A phenylalanine near the end of the target's chain stands out at this site, where a helix and a strand of the starting binder meet around its ring. The target is an AsnC family transcriptional regulator from Rhodobacter, and its partner is an 87-residue minibinder.

Target sequence: MRCVFVQFRCQPGKTYAVADAIYDREVVSELYSTSGDFDLMAKVYVPEEEDVGHWLNQNLFDIEGISRTLTTMTFKAF

Starting binder sequence: GSNLPPVKVKVTVKSKTYSAAEVLRIILEELENAKSDKEAVKALERAAKRLKGPTSFTIQFENDGGYANESAENVKRAVREELAKNQ

Co-folded model of the target and the binder:
């Protein structure tokens, strides 16, 4: 499983419904309300053999009420 | 904030060991032959293994209600553009 972070901007009044839908997809380990340009932030597990964008489109980005997303992948050398 | 142009792919580098340009060149070298999103992500992982710490880089993808798929070419373009800014 590859871990990615996804931030969601929701349509007005839709944030709780979107959060519930995200949670119900059972693909996130953590989901937070945030302030600023985005309303929600999720830590998402994507199967390593999947194209990340395609998988997210099929599993999360089809949820009604999402207006924008920002997906972040971080790579670290220790 | 909301008035910024949409950013489809953004690359950010943080390192005390390397300049941003040095990290971006290593990333681009690994990306050279990647043709799919999966290959691009594996290339980014290989680049991270070549670097010494503490060093990190991020790849961000913005979707304005219609982002279908990222591609290796979009990632390569973003890295090349960021490298040009740091030369």
């Amino acid at each position: 499983m590859r871990c990615v972070f996804v931030q969601f901007r929701c349509q007005p009044g839709k944030t709780y419904a979107v959060a519930d839908a995200i949670y119900d997809r059972e693909v996130v380990s953590e989901l937070y309300s945030t302030s600023g340009d985005f309303d929600l932030m999720a830590k998402v597990y994507v199967p390593e053999e999947e194209d990340v964008g395609h998988w997210l489109n099929q599993n999360l980005f089809d949820i009604e009420g999402i207006s924008r997303t920002l997906t972040t992948m971080t790579f670290k050398a220790f | 904030g909301s008035n910024l142009p949409p950013v489809k792919v953004k690359v950010t580098v943080k390192s005390k060991t390397y300049s941003a340009a040095e990290v971006l060149r290593i990333i681009l070298e690994e990306l050279e032959n990647a043709k799919s999103d999966k290959e691009a992500v594996k290339a980014l992982e290989r680049a991270a293994k070549r670097l010494k710490g503490p060093t990190s880089f991020t790849i961000q993808f913005e979707n304005d209600g219609g982002y279908a798929n990222e591609s290796a070419e979009n990632v390569k373009r973003a890295v090349r553009e960021e490298l040009a800014k740091n030369q």

All structures and binding outcomes here are computed predictions, not measurements.

That phenylalanine is target F75. The binder's second strand pairs with the target strand carrying it, with the binder's second helix alongside, and the loop after the binder's strand reaches a target helix. Each design is built on and compared with the working design, the best so far.

Should the design with L44A and E70W be considered a downgrade from the starting binder?

Result: No, it is a predicted upgrade and becomes the working design. In the loop, E70 only grazes target G53, whereas tryptophan lies against target V52, G53, L56 and T71. On the helix, alanine keeps leucine's contact with target F75. Covering a largely nonpolar patch with a broad ring plausibly helps, though this design alone cannot separate the changes.

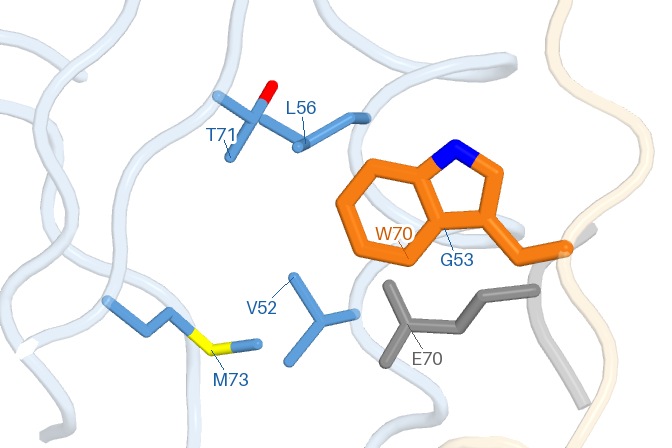
E70W beside target V52, G53, L56 and T71, with the old side chain gray, the new one orange and target residues blue. The close-ups each come from a single predicted structure, whose polar contacts are dashed; the description keeps to bonds found in a majority of the models.

How would binding shift if the binder took on G65P?

Result: It is predicted to weaken, so glycine stays. This loop glycine forms a backbone hydrogen bond with target S67. Proline rests against target I66 and S67 but loses that bond, perhaps because it lacks an amide hydrogen and restricts the backbone. Binder D37 and K38 also lose hydrogen bonds to the target.

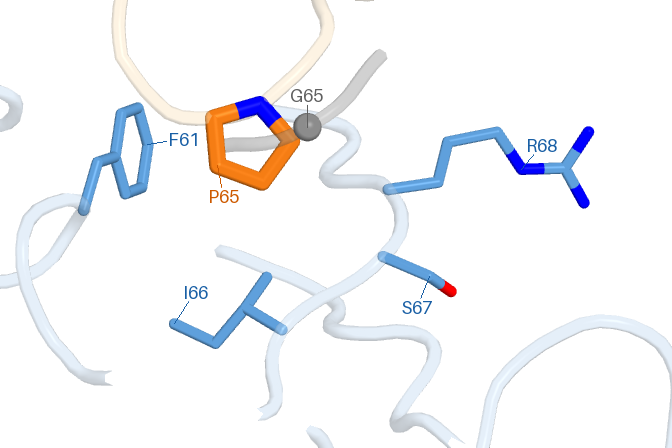
G65P with target F61, I66, S67 and R68.

True or false: E62K weakens binding to the target.

Result: False; predicted binding barely shifts, and E62 stays. On the binder's strand, glutamate touches target L70 and forms a salt bridge with target R68. Lysine instead puts a positive charge near that arginine, so the bridge appears to contribute little.

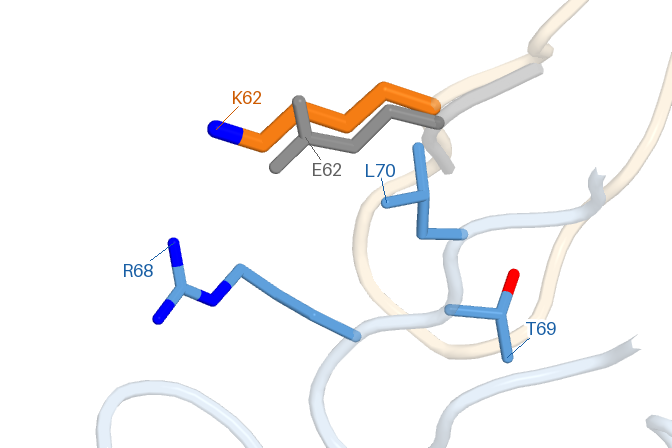
E62K with target R68, T69 and L70.

Is D64E a step down from the working design?

Result: No, it is modelled as a lateral move and is not kept. Aspartate at the end of the binder's strand forms a salt bridge with target R68, while the longer glutamate only brushes target S67 and R68. This bridge also seems dispensable.

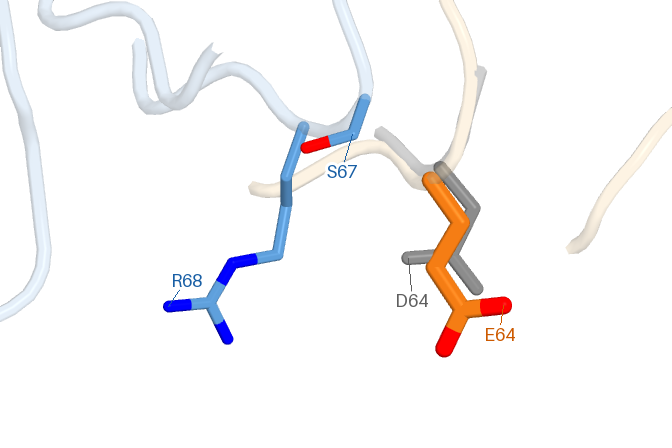
D64E with target S67 and R68.

What would P54G do to binding?

Result: No real shift is expected, and proline remains. Either residue, in the loop before the binder's strand, scarcely reaches target A77. Elsewhere, binder T58 gains a hydrogen bond to target T74, while binder D37 loses its bonds to the target backbone.

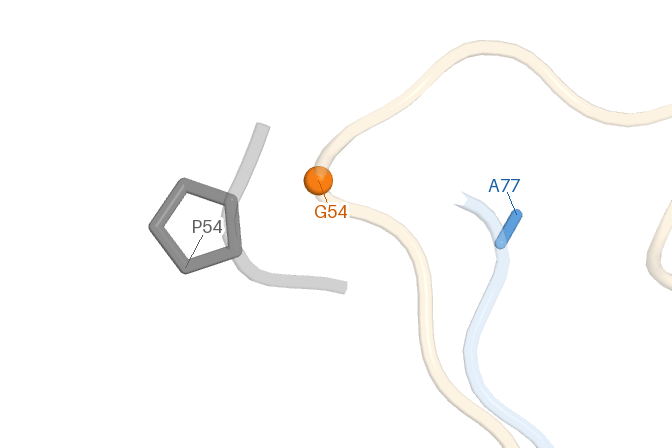
P54G with target A77.

True or false: K38N loosens the binder's hold.

Result: False; the computed hold is about the same, and K38 stays. This helix lysine touches target E49 and D51 and hydrogen-bonds to both. Asparagine retains only the packing against D51, suggesting that the other contacts add little.

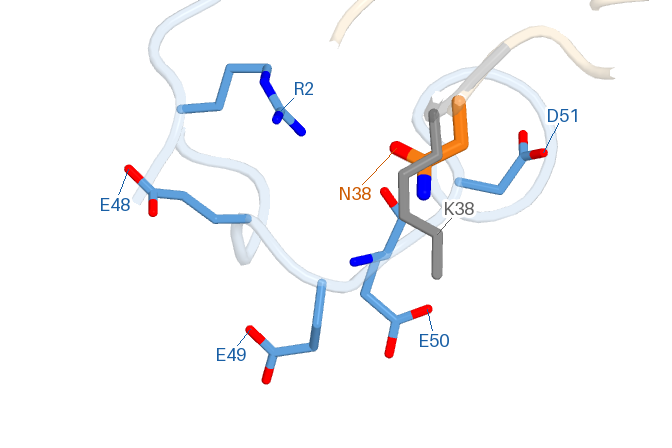
K38N with target E48, E49, E50 and D51.

Does V41I count as a downgrade?

Result: No, the prediction is essentially level, so valine is retained. From the helix, it already meets target R2, M73 and F75. Isoleucine's extra carbon also reaches target V52, with no evident benefit.

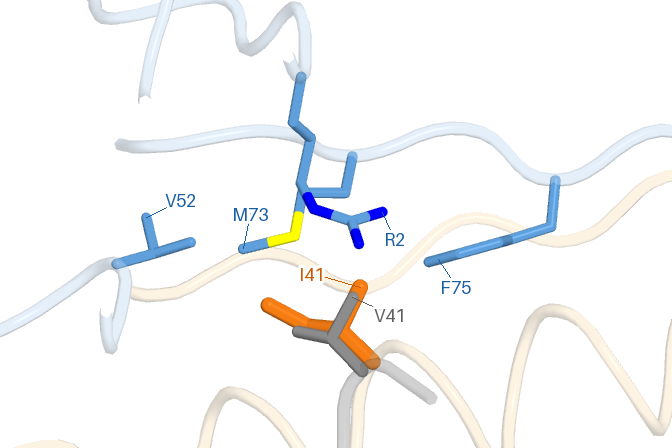
V41I with target R2, V52, M73 and F75.

How would binding respond to N63R?

Result: It is expected to weaken, and the change is dropped. Both residues pair with target T69 through the strand backbone, but arginine trades asparagine's additional hydrogen bond to T69 for contact with target F61. Binder V41 also slips off target F75. The long, charged side chain may fit poorly here.

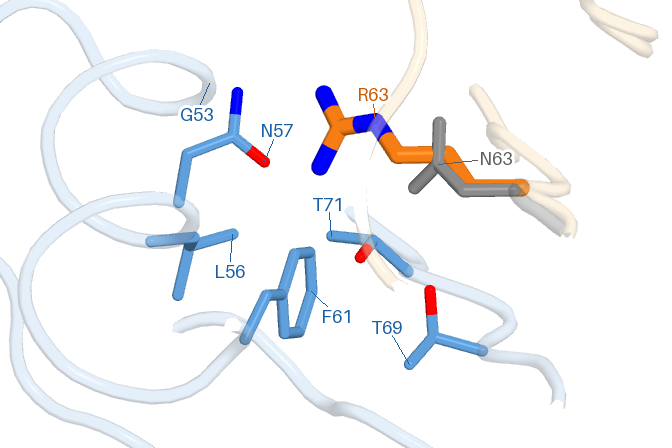
N63R with target N57, F61, T69 and T71.

True or false: F57D makes for a weaker binder.

Result: True, predicted binding is far weaker, so F57 stays. This strand phenylalanine both packs against target F75 and hydrogen-bonds to its backbone. Aspartate makes no lasting target contact. A likely reason is that a small charged group cannot replace a ring in these nonpolar surroundings, and the local strand pairing fails with it.

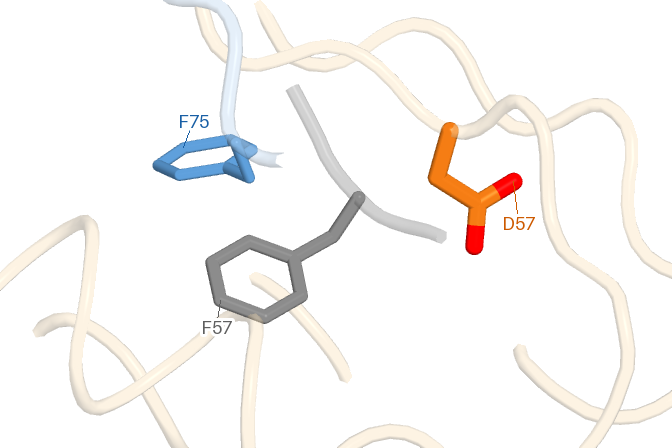
F57D with target F75.

Should D37F be considered a downgrade?

Result: No, it is a computed upgrade and joins the working design. On the helix, aspartate hydrogen-bonds to the backbone of target V52 and G53 but sits near the negative target D51. Phenylalanine gives up those bonds and only lightly touches target D51, V52, G53 and M73. Relief of charge repulsion may therefore matter more than new packing.

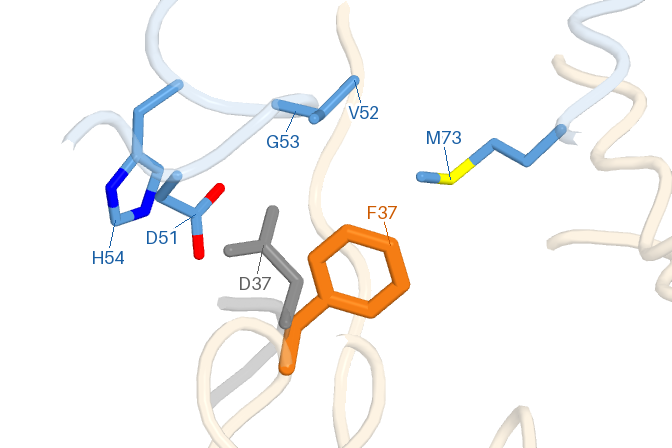
D37F with target D51, V52, G53 and M73.

With binder F37 in place, how would E62K shift binding?

Result: Predicted binding holds steady, and glutamate is kept. Lysine again replaces the salt bridge to target R68 with a like-charge pairing and leaves target L70. Water may screen these charges enough to soften the exchange.

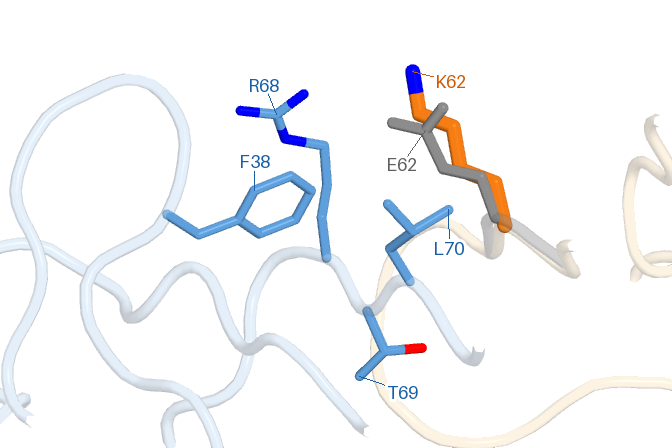
E62K with target F38, R68, T69 and L70.

True or false: E45R and E62F together weaken binding.

Result: False; modelled binding hardly moves, and neither is adopted. On the helix, arginine swaps glutamate's salt bridge with target R2 for one with target E48, while still touching target F75. On the strand, phenylalanine keeps contact with target L70 but loses the bridge to target R68. Gains and losses may offset each other.

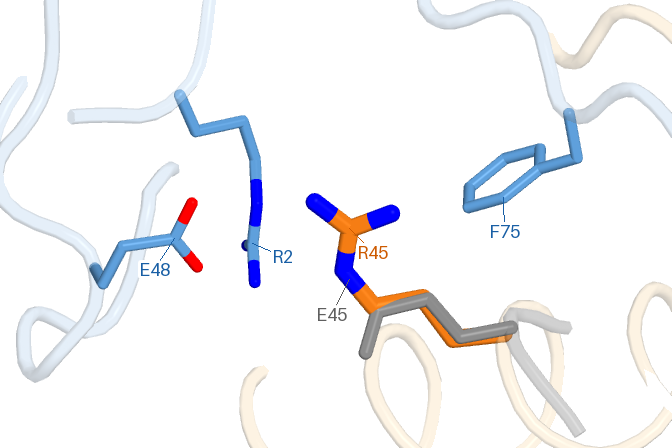
E45R with target R2, E48 and F75.

Is N63Q a step backward?

Result: No, it is predicted to be a sideways step, and asparagine stays. Glutamine preserves the backbone hydrogen bond with target T69. A neutral amide of similar size seems easier to accommodate at this strand position than arginine.

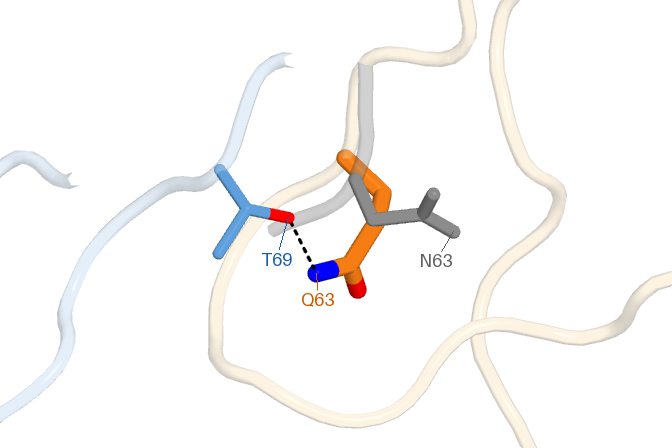
N63Q with target T69.

What happens to binding with A44Y and I59L?

Result: It is predicted to weaken, so both are discarded. The helix and strand positions both still touch target F75, and leucine keeps isoleucine's backbone bond with target M73. However, binder S56 loses contact with target K76, and binder E62 with target L70. Altered bulk around F75 may nudge the strand, but neither change can be blamed alone.

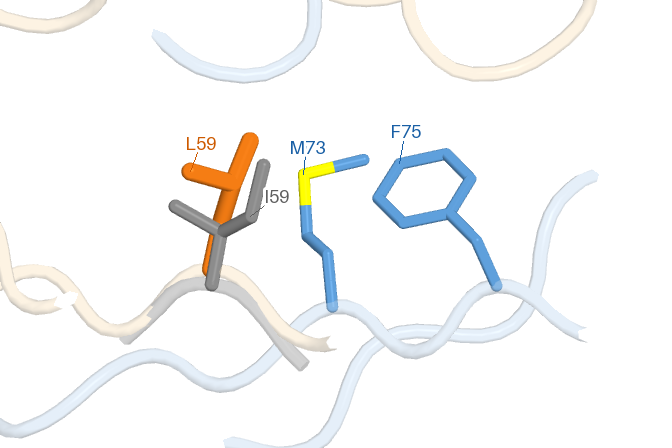
I59L with target M73 and F75.

True or false: Y67L weakens the binder's grip.

Result: False, the modelled grip strengthens, and L67 enters the working design. The loop tyrosine rests against target N57 alone. Leucine contacts target N57, F61 and D62 and adds a backbone hydrogen bond with that F61. The smaller side chain probably lets the loop settle against the target helix.

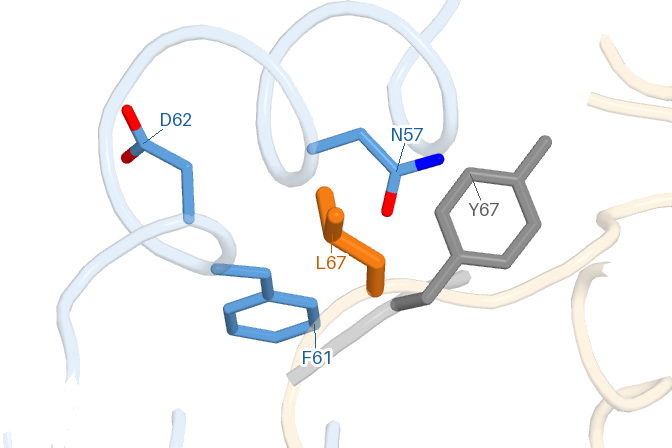
Y67L with target N57, F61 and D62.

Is A44L, which restores the starting residue, a downgrade?

Result: No, it is a lateral move in the prediction, and alanine remains. Either helix residue touches target F75. This suggests that E70W supplies the gain in the first design, although the binder has since changed elsewhere.

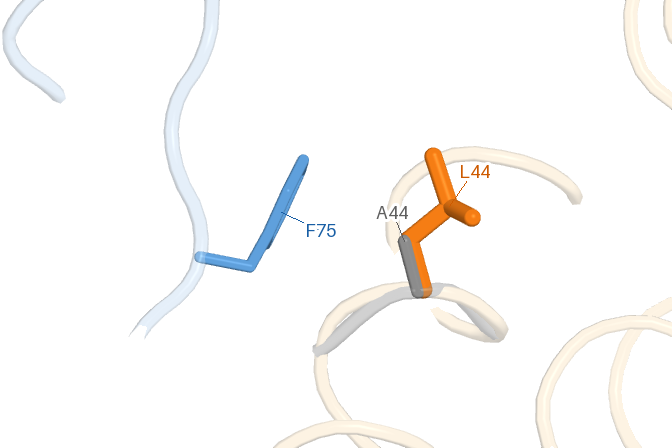
A44L with target F75.

How would binding shift with F37V and A44L together?

Result: It is expected to stay about level, and neither is carried forward. Binder F37 now lies against target D51, V52 and G53, whereas valine offers just a backbone hydrogen bond to D51. Position 44 still meets target F75. Valine's adequacy supports the idea that position 37 benefits mainly from shedding its negative charge.

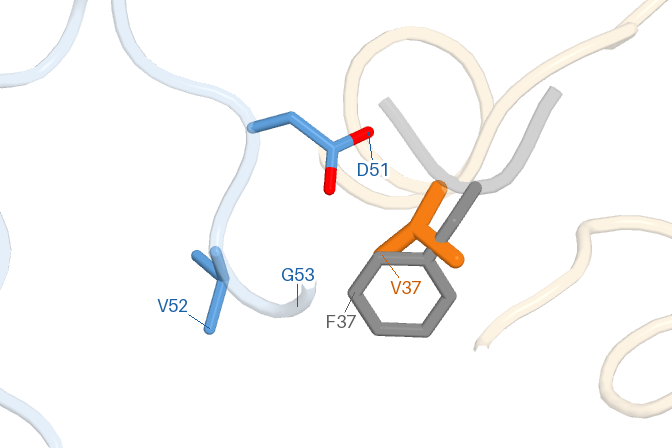
F37V with target D51, V52 and G53.

True or false: with binder L67 in place, E62K weakens binding.

Result: False; computed binding is much the same, and E62 stays. Lysine loses the salt bridge to target R68 but this time maintains contact with target L70. The charge at this strand position again seems unimportant.

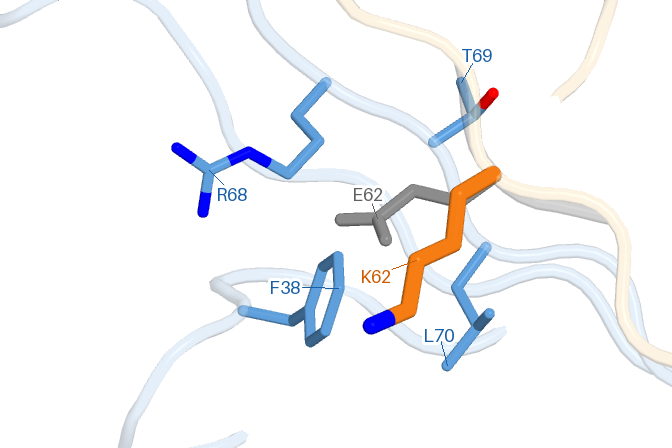
E62K with target F38, R68, T69 and L70.

Should G66I be considered a downgrade from the working design?

Result: Yes, a predicted downgrade, so glycine is kept. This loop glycine skims target N57, F61, I66 and T69, while isoleucine finds no stable contact. Binder L67 loses its backbone bond with target F61, and binder W70 leaves target T71. A branched side chain probably distorts the loop.

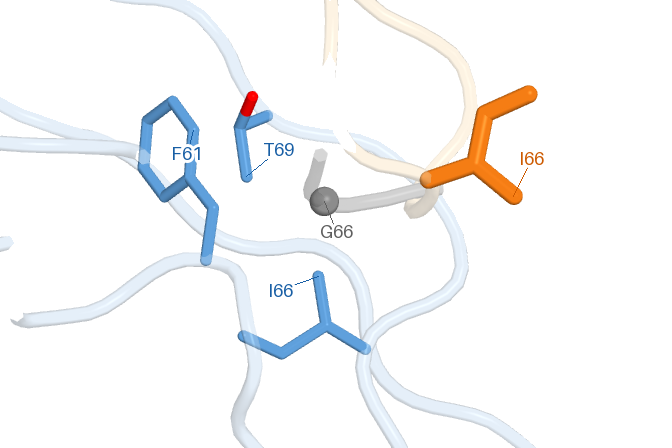
G66I with target F61, I66 and T69.

The best design overall carries D37F, L44A, Y67L and E70W. It is predicted to bind far better than the start, and its interface is modelled with confidence.

Final binder sequence: GSNLPPVKVKVTVKSKTYSAAEVLRIILEELENAKSFKEAVKAAERAAKRLKGPTSFTIQFENDGGLANWSAENVKRAVREELAKNQ

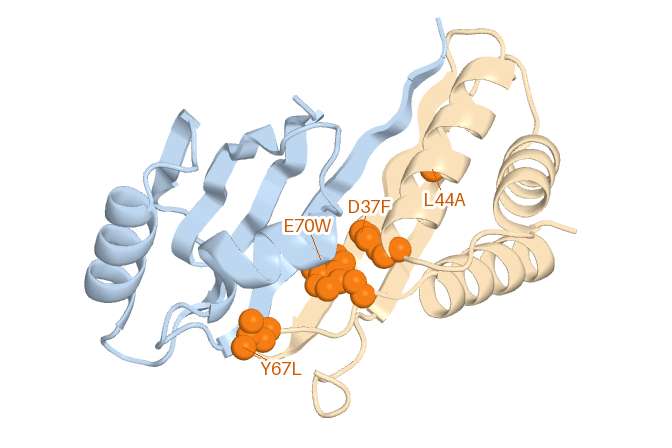
The final complex, with the target pale blue, the binder pale orange and side chains that differ from the start as orange spheres.

For this target, the predictions favor a binder strand that pairs through the backbone of T55, F57, I59, F61 and N63 with target A77, F75, M73, T71 and T69. They favor nonpolar packing around target F75, notably from binder F57, where aspartate is very costly. Nearby, binder position 41 accepts valine or isoleucine and 44 accepts alanine or leucine, but tyrosine at 44 combined with leucine at 59 is disfavored.

The predicted gains lie beside that strand: an uncharged, nonpolar residue at binder 37 near target D51, leucine at binder 67 against the target helix, and probably tryptophan at binder 70 over target G53 and L56. The predictions also favor keeping binder G65 and G66, and a neutral amide over arginine at binder 63. Individual salt bridges to target R68 appear to matter little compared with the strand pairing, the nonpolar packing and the fit of the loop.